# Swapping side chains on a nanobody against a heavy-metal-associated domain

The surface this nanobody covers is part helix and part strand, with acidic and polar side chains lying among hydrophobic ones. It belongs to a heavy-metal-associated domain-containing protein from Bacillota, and the sequence shown may be just one domain.

Target: MNKILLINRLNPDDVSEERHRIFFMIGDMKNPDTENKLIDVLHNSNLIEAQDLVLKYNGIELYITIKDIPTIVKLLCDNGFSIYGVYHPYNPEG

Starting nanobody: QVQLQESGGGLVQPGGSLRLSCAASGFTFKDNDMYWVRQAPGEGREWVSVIKAGPGPTYYADSVKGRFTIARDNVKNTLYLLMDSLKSDDTAVYYCAALIFSPYDDGYIFHWGQGTQVTVSS

Co-folded model of the target and the binder:
């Protein structure tokens, strides 16, 4: 496998309340138990608004602040999810 | 467009039963996963149950397992929640939700109903 250079546009120093679309790549998403538990954990956490969640084939996209990212990562790991990446989806219009 | 309308809520005594209904329109009901979610006063939302598309399997939160039954009628485009052995902790607004593909978001997003109040009180 060739080495892949990823350009991550996330600014870890961003403490603002500005919300971004943040994608979390989650393992085992073909298993419906994983999907159901992911939705349950996120809804019950009260860390996101109900309409700020987009379910994708290989993970979940949340509309959150940059400073929320570590809290979400901890929540998912504590509940047994495997995270393979955290990305800011490219949007050339802003 | 997508419309979800809950009904069947009300006041019931502990140990009682209720059947909630959710009339759906504006999408192909049988092709979409359907959810019940509840929210008690001053609390966050709590996932209750899901029934997967088609004659798909059902799943329940541990707090309601064995007491609640989710069902769907794909001919009438109606989702149901049969609630038995109700407790005061079940008092909440119950929302019907549909997980529907959005080309704009390139993913599945939730569409929500307006909710129906269930109150369990002696």

All structures and outcomes here are computed, so experiments might tell a different story. Numbering runs sequentially along each chain, without an antibody scheme. Target residues are labelled as such; all others are the binder's. Each design is built on the running best, initially the starting nanobody.

## Asp33Glu/Tyr59Trp

Asp33 in CDR1 sits near the like-charged target Glu35, and Tyr59 in CDR2 rests against target Asn36. Does this pair of swaps weaken or strengthen the association?

Result: It greatly weakens the predicted association. No reliable pose emerges, and the swaps' effects cannot be separated.

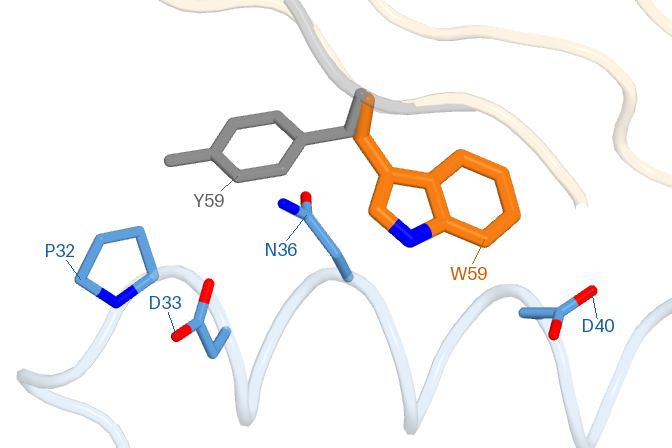
Tyr59Trp overlaid on the earlier pose, with the old side chain gray, the new one orange, and target Pro32, Asp33, Asn36 and Asp40 blue. Each close-up shows one of several predicted models, with close polar atoms joined by dashes; the description keeps to bonds found in a majority of the models.

## Leu99Phe

Leu99 in CDR3 grazes target Ile39 and Leu55. Gain, loss or no change from phenylalanine?

Result: A predicted loss. The binder's placement becomes uncertain, so the ring may not fit the interface as it stands.

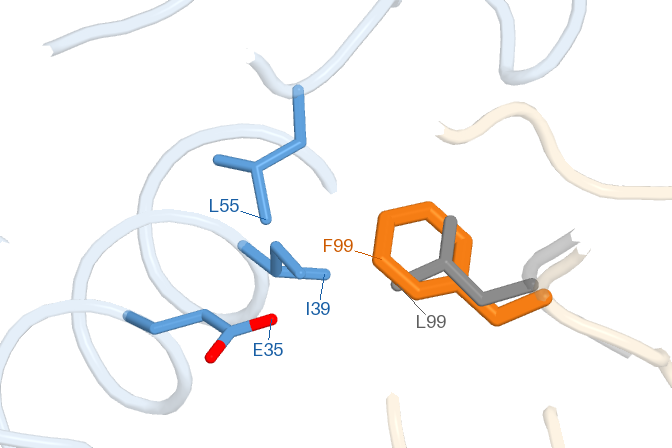
Leu99Phe beside target Glu35, Ile39 and Leu55.

## Gly107Met

Gly107 in CDR3 skims the target strand at Val54, Leu55 and Lys56. Can a methionine variant out-bind the running best?

Result: No, it is predicted to fall far short. There is no dependable pose, but glycine's small size or backbone freedom may matter here.

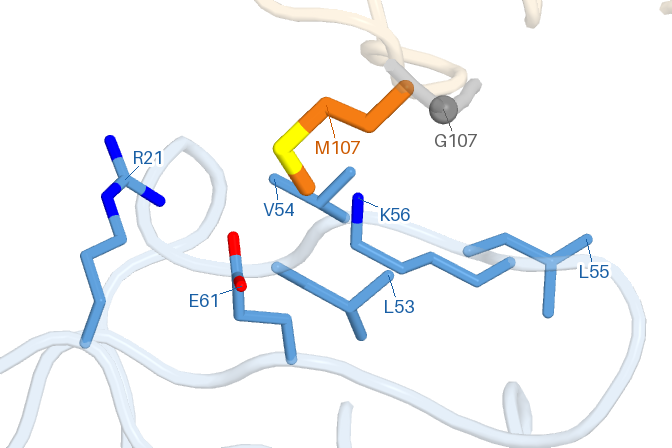
Gly107Met overlaid on the earlier pose, near target Val54, Leu55 and Lys56.

## Gly107Met/Phe110Tyr

The same glycine swap now accompanies one at CDR3's Phe110, which nestles against target Ile39, His43 and Leu53. Is the association weaker or stronger?

Result: Much weaker, as modelled, with no settled pose. Gly107Met is very costly alone, so this says little about tyrosine.

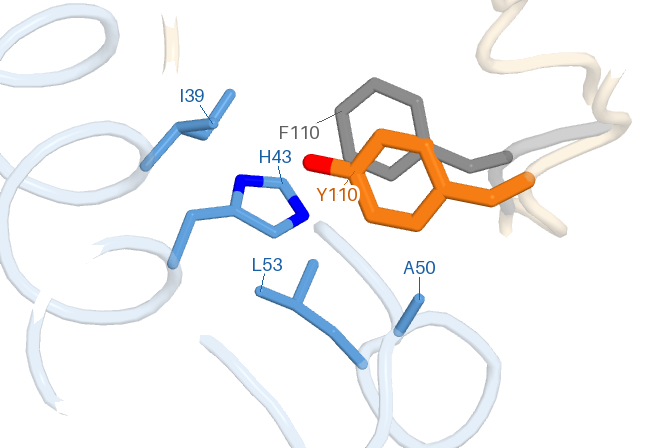
Phe110Tyr overlaid on the earlier pose, near target Ile39, His43, Ala50 and Leu53.

## Pro55Arg/Ile109Arg

Pro55 in CDR2 has no lasting target contact, while Ile109 in CDR3 leans on target Val54. Gain, loss or no change from two arginines?

Result: Essentially no predicted change, so the running best stays. Arg109 still touches target Val54 and hydrogen-bonds to the backbone of target Gln51. It also approaches the positive target Arg21, and Asp106 loses its backbone hydrogen bond to target Lys56. Arg55 finds no steady partner.

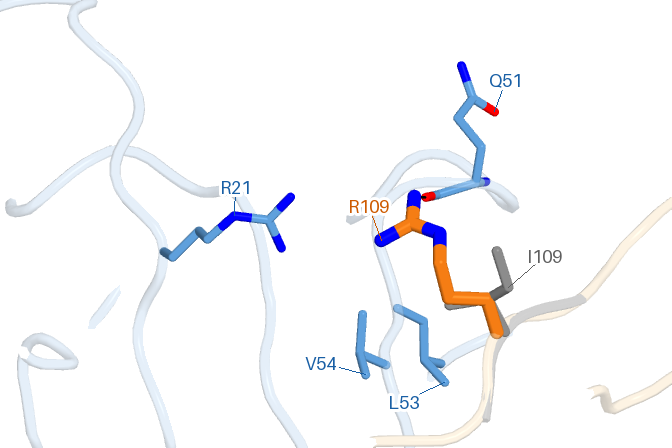
Ile109Arg beside target Arg21, Gln51, Leu53 and Val54.

## Lys52Tyr/Gly107Val

Lys52 in CDR2 forms a salt bridge with target Glu35 and a hydrogen bond with target Asn36; Gly107 lies along the target strand. Can this design out-bind the running best?

Result: No, its computed binding falls far short, and its pose is unresolved. Removing the charge or crowding the strand could each be responsible.

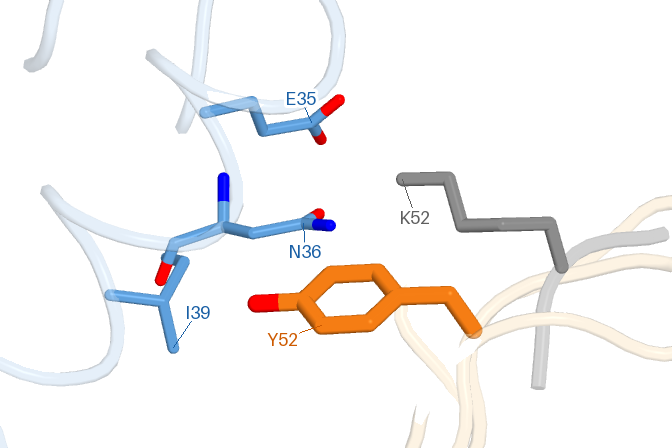
Lys52Tyr beside target Glu35, Asn36 and Ile39.

## Phe110Thr

Phe110 lays its ring against target Ile39, His43 and Leu53. Does threonine weaken or strengthen the association?

Result: It sharply weakens predicted binding, leaving no trustworthy pose. A small polar side chain probably cannot cover this largely hydrophobic patch.

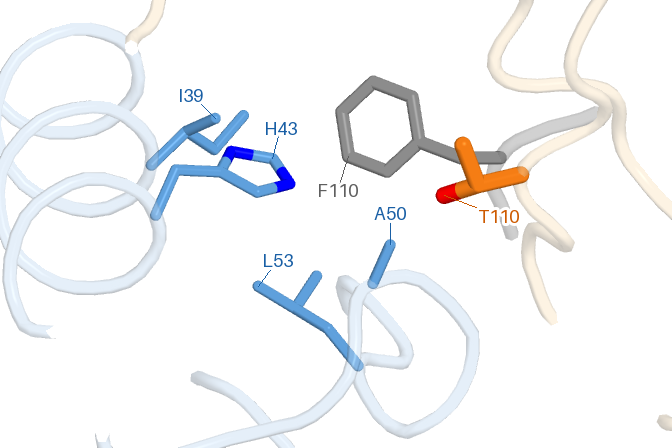
Phe110Thr overlaid on the earlier pose, near target Ile39, His43, Ala50 and Leu53.

## Val50Ser/Tyr108Val

Val50 in CDR2 brushes target Asn36, and Tyr108 in CDR3 hydrogen-bonds to target Leu55, backbone to backbone. Gain, loss or no change?

Result: A large predicted loss. Without a reliable pose, neither swap can be singled out.

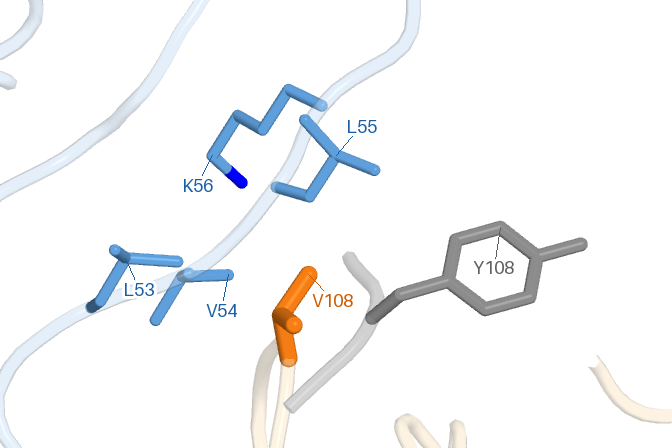
Tyr108Val overlaid on the earlier pose, near target Leu53, Val54, Leu55 and Lys56.

## Ile109Arg

Ile109, resting on target Val54, now changes alone. Can this variant out-bind the running best?

Result: Yes, it is predicted to, and it becomes the running best. Arg109 again reaches the backbone of target Gln51 while covering target Val54. Its long stem and polar tip plausibly serve both roles, outweighing the nearby charge of target Arg21 and the hydrogen bonds lost by Trp47, Lys52 and Asp106. Pro55Arg apparently cancels this benefit in the earlier pairing.

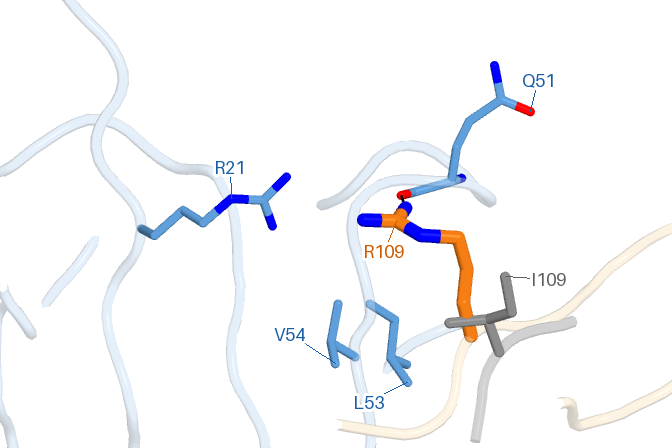
Ile109Arg with target Arg21, Gln51, Leu53 and Val54.

## Tyr108Leu/Arg109Leu

Tyr108 pairs with the backbone of target Leu55, and Arg109 engages target Gln51 and Val54. Do two leucines weaken or strengthen the association?

Result: They greatly weaken the modelled association. Leu108 keeps the backbone bond and adds packing against target Leu55, but Leu109 makes only glancing contact. Losing arginine's reach may contribute, as may losing the tyrosine ring.

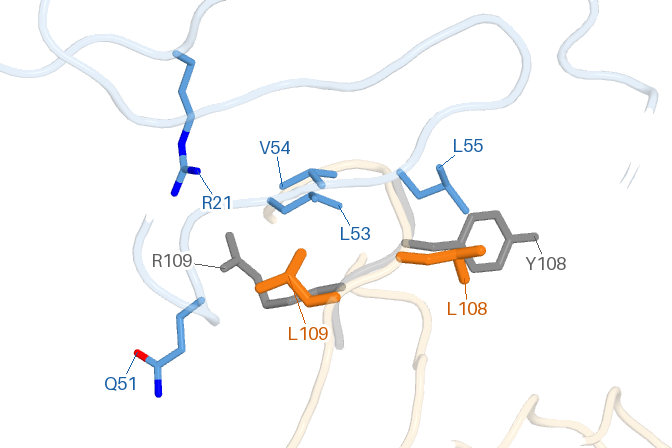
Tyr108Leu/Arg109Leu beside target Arg21, Gln51, Leu53, Val54 and Leu55.

## Phe29Val/Tyr35Arg

In CDR1, Phe29 makes no consistent target contact and Tyr35 sits against target Ile39. Gain, loss or no change?

Result: A predicted gain, and both swaps carry forward. Arg35 forms a salt bridge with target Glu35 and a hydrogen bond with target Asn36. Lys52 gives up its own bridge, Asp33 is no longer close to target Glu35, and Leu99 settles against target Leu55. The new charge pairing is a likely cause, though this design does not isolate it.

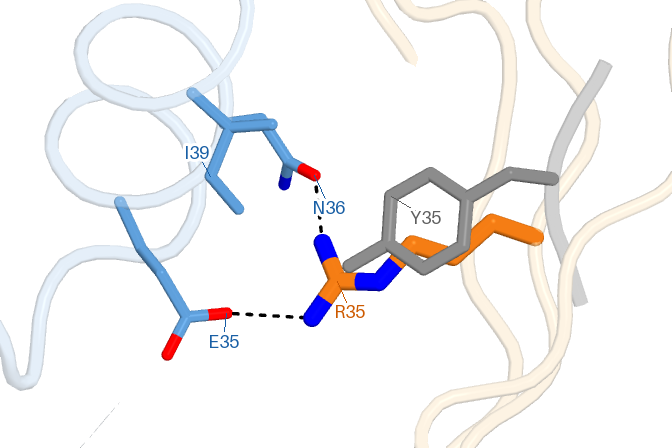
Tyr35Arg beside target Glu35, Asn36 and Ile39.

## Asn32His/Arg35Tyr

Asn32 in CDR1 has no regular target partner, while Arg35 holds target Glu35 and Asn36. Can this design out-bind the running best?

Result: No, it is predicted to fall short. Tyr35 returns to target Ile39, and Asp33 again lies near target Glu35. Trading attraction for repulsion probably hurts.

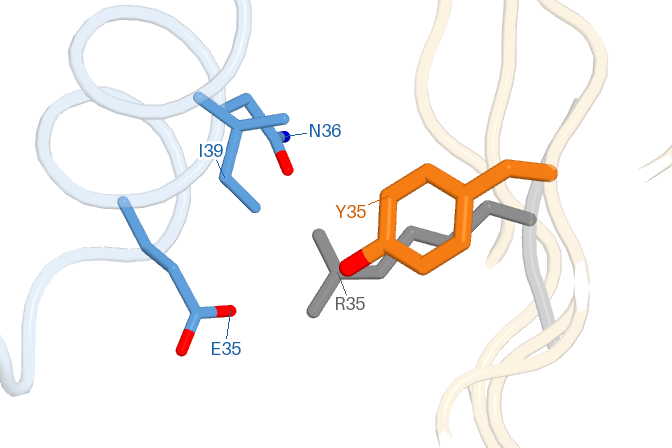
Arg35Tyr beside target Glu35, Asn36 and Ile39.

## Ala53Ser

Ala53 in CDR2 makes no sustained target contact. Does serine weaken or strengthen the association?

Result: Neither, to any clear degree in the prediction, so alanine stays. Asp105 gains a backbone hydrogen bond to target Arg21, but the new hydroxyl has no steady target partner, which may explain the tie.

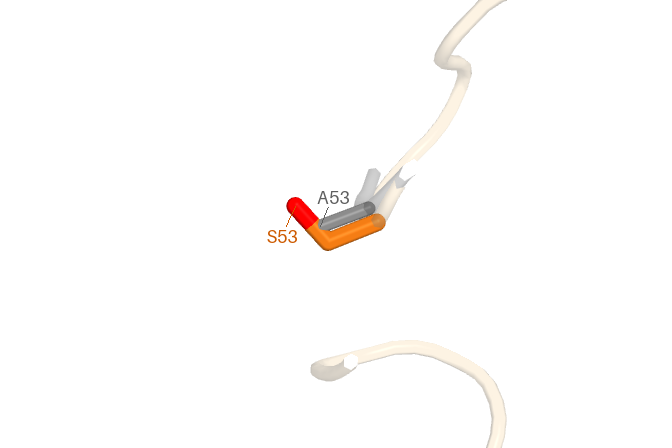
Ala53Ser, with no target residue near enough to draw.

## Tyr108Met

Tyr108 bonds to target Leu55 through its backbone. Gain, loss or no change from methionine?

Result: A computed loss. The backbone bond survives, but Arg109 slips off target Val54. Tyrosine may help shape the loop, which would also fit the losses in designs carrying valine or leucine here.

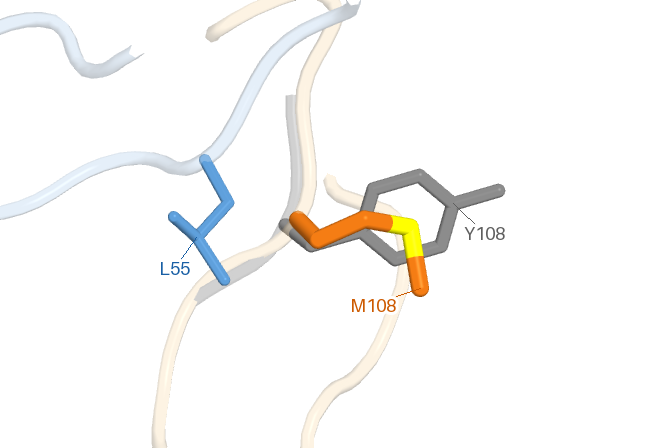
Tyr108Met beside target Leu55.

## Val50Thr

Val50 lightly touches target Asn36. Can a threonine variant out-bind the running best?

Result: No, its predicted binding falls short. Thr50 makes the same light contact, but framework Trp47 loses its packing against target Asp40. A nonpolar residue here may support Trp47, consistent with the earlier serine design.

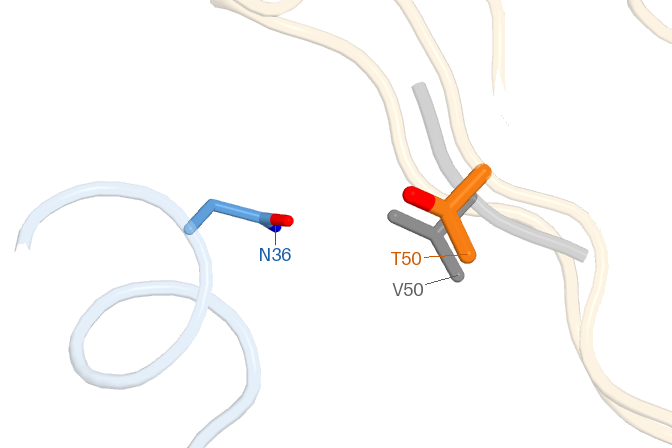
Val50Thr beside target Asn36.

## Arg35Tyr

Arg35, partner to target Glu35 and Asn36, now reverts alone. Does that weaken or strengthen the association?

Result: It greatly weakens predicted binding. The pose shifts, Tyr35 rests on target Ile39, and Asp33 approaches target Glu35. This isolates arginine's value, probably rooted in its salt bridge and hydrogen bond. The contacts do not establish why the loss is smaller alongside Asn32His.

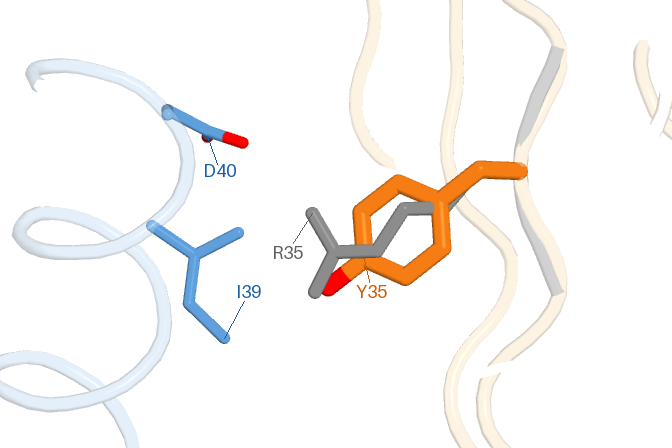
Arg35Tyr near target Ile39 and Asp40, with the old binder overlaid on the new pose.

## Leu99Phe

Leu99 now lies against target Leu55. Gain, loss or no change from phenylalanine?

Result: A predicted gain, giving a new running best. Phe99 spans target Ile39, Leu53 and Leu55. Phe110 trades its packing on target Ile39 and Leu53 for target His43, and Arg109 gains a salt bridge with target Asp52. The same swap hurts the starting nanobody, so the intervening swaps may have made room for the ring.

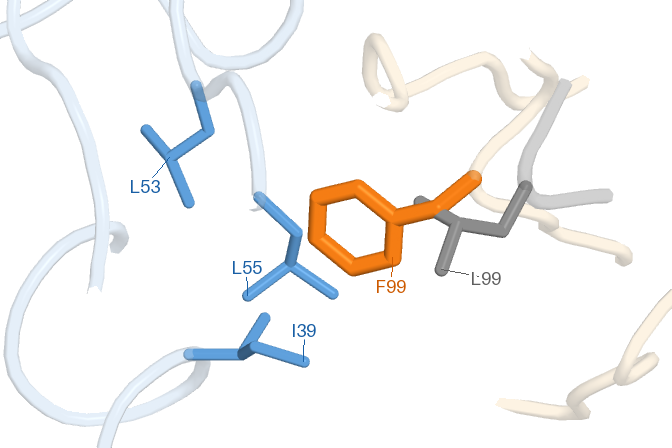
Leu99Phe beside target Ile39, Leu53 and Leu55.

## Tyr59Trp

Tyr59 now rests on target Pro32. Can a tryptophan variant out-bind the running best?

Result: No, it is predicted to fall far short. Trp59 still meets target Pro32, so the contacts leave the loss unexplained.

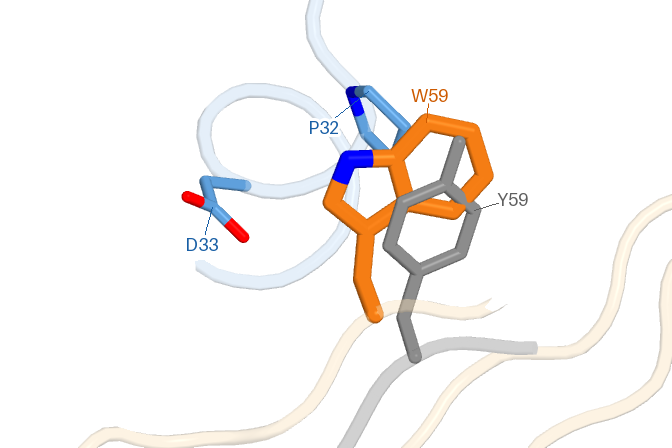
Tyr59Trp beside target Pro32 and Asp33.

## Phe29Val/Tyr35Arg/Leu99Phe/Ile109Arg

The overall best carries these four swaps. It is predicted to bind far better than the starting nanobody, with a confidently modelled interface.

Final nanobody: QVQLQESGGGLVQPGGSLRLSCAASGFTVKDNDMRWVRQAPGEGREWVSVIKAGPGPTYYADSVKGRFTIARDNVKNTLYLLMDSLKSDDTAVYYCAAFIFSPYDDGYRFHWGQGTQVTVSS

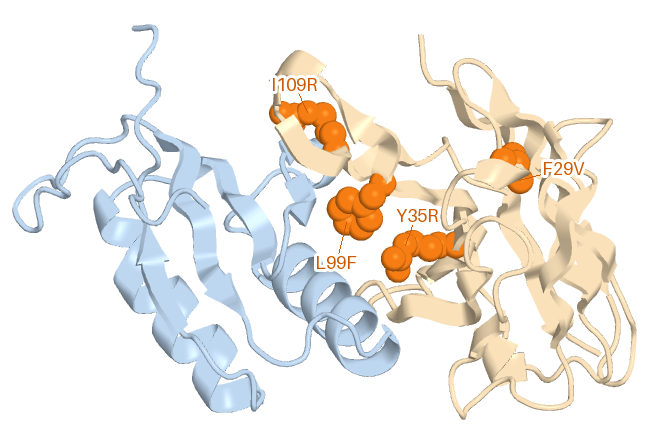
The final complex, with the target pale blue, the binder pale orange and the side chains changed from the start as orange spheres.

## What this target wants

Along the target helix, the predictions favor arginine at binder position 35, pairing with target Glu35 and Asn36. Nearby they prefer Tyr59 against target Pro32 and a nonpolar Val50, with Trp47 covering target Asn36 and Asp40. Val29 comes along without ever being tested alone.

In CDR3, they favor aromatic rings: Phe110 against target His43 and Ala50, and, once the other swaps are present, Phe99 over target Ile39, Leu53 and Leu55. Position 109 suits a long, positive side chain that crosses target Val54 to reach target Gln51 and Asp52. Tyr108 pairs with the target strand, and Asp105, never varied, bridges to target Arg21.

The predictions argue against bulk at Gly107, a small polar residue at 110, tryptophan at 59, and giving up Arg35 or the ring of Tyr108. They also favor retesting a rejected swap after the interface around it has changed.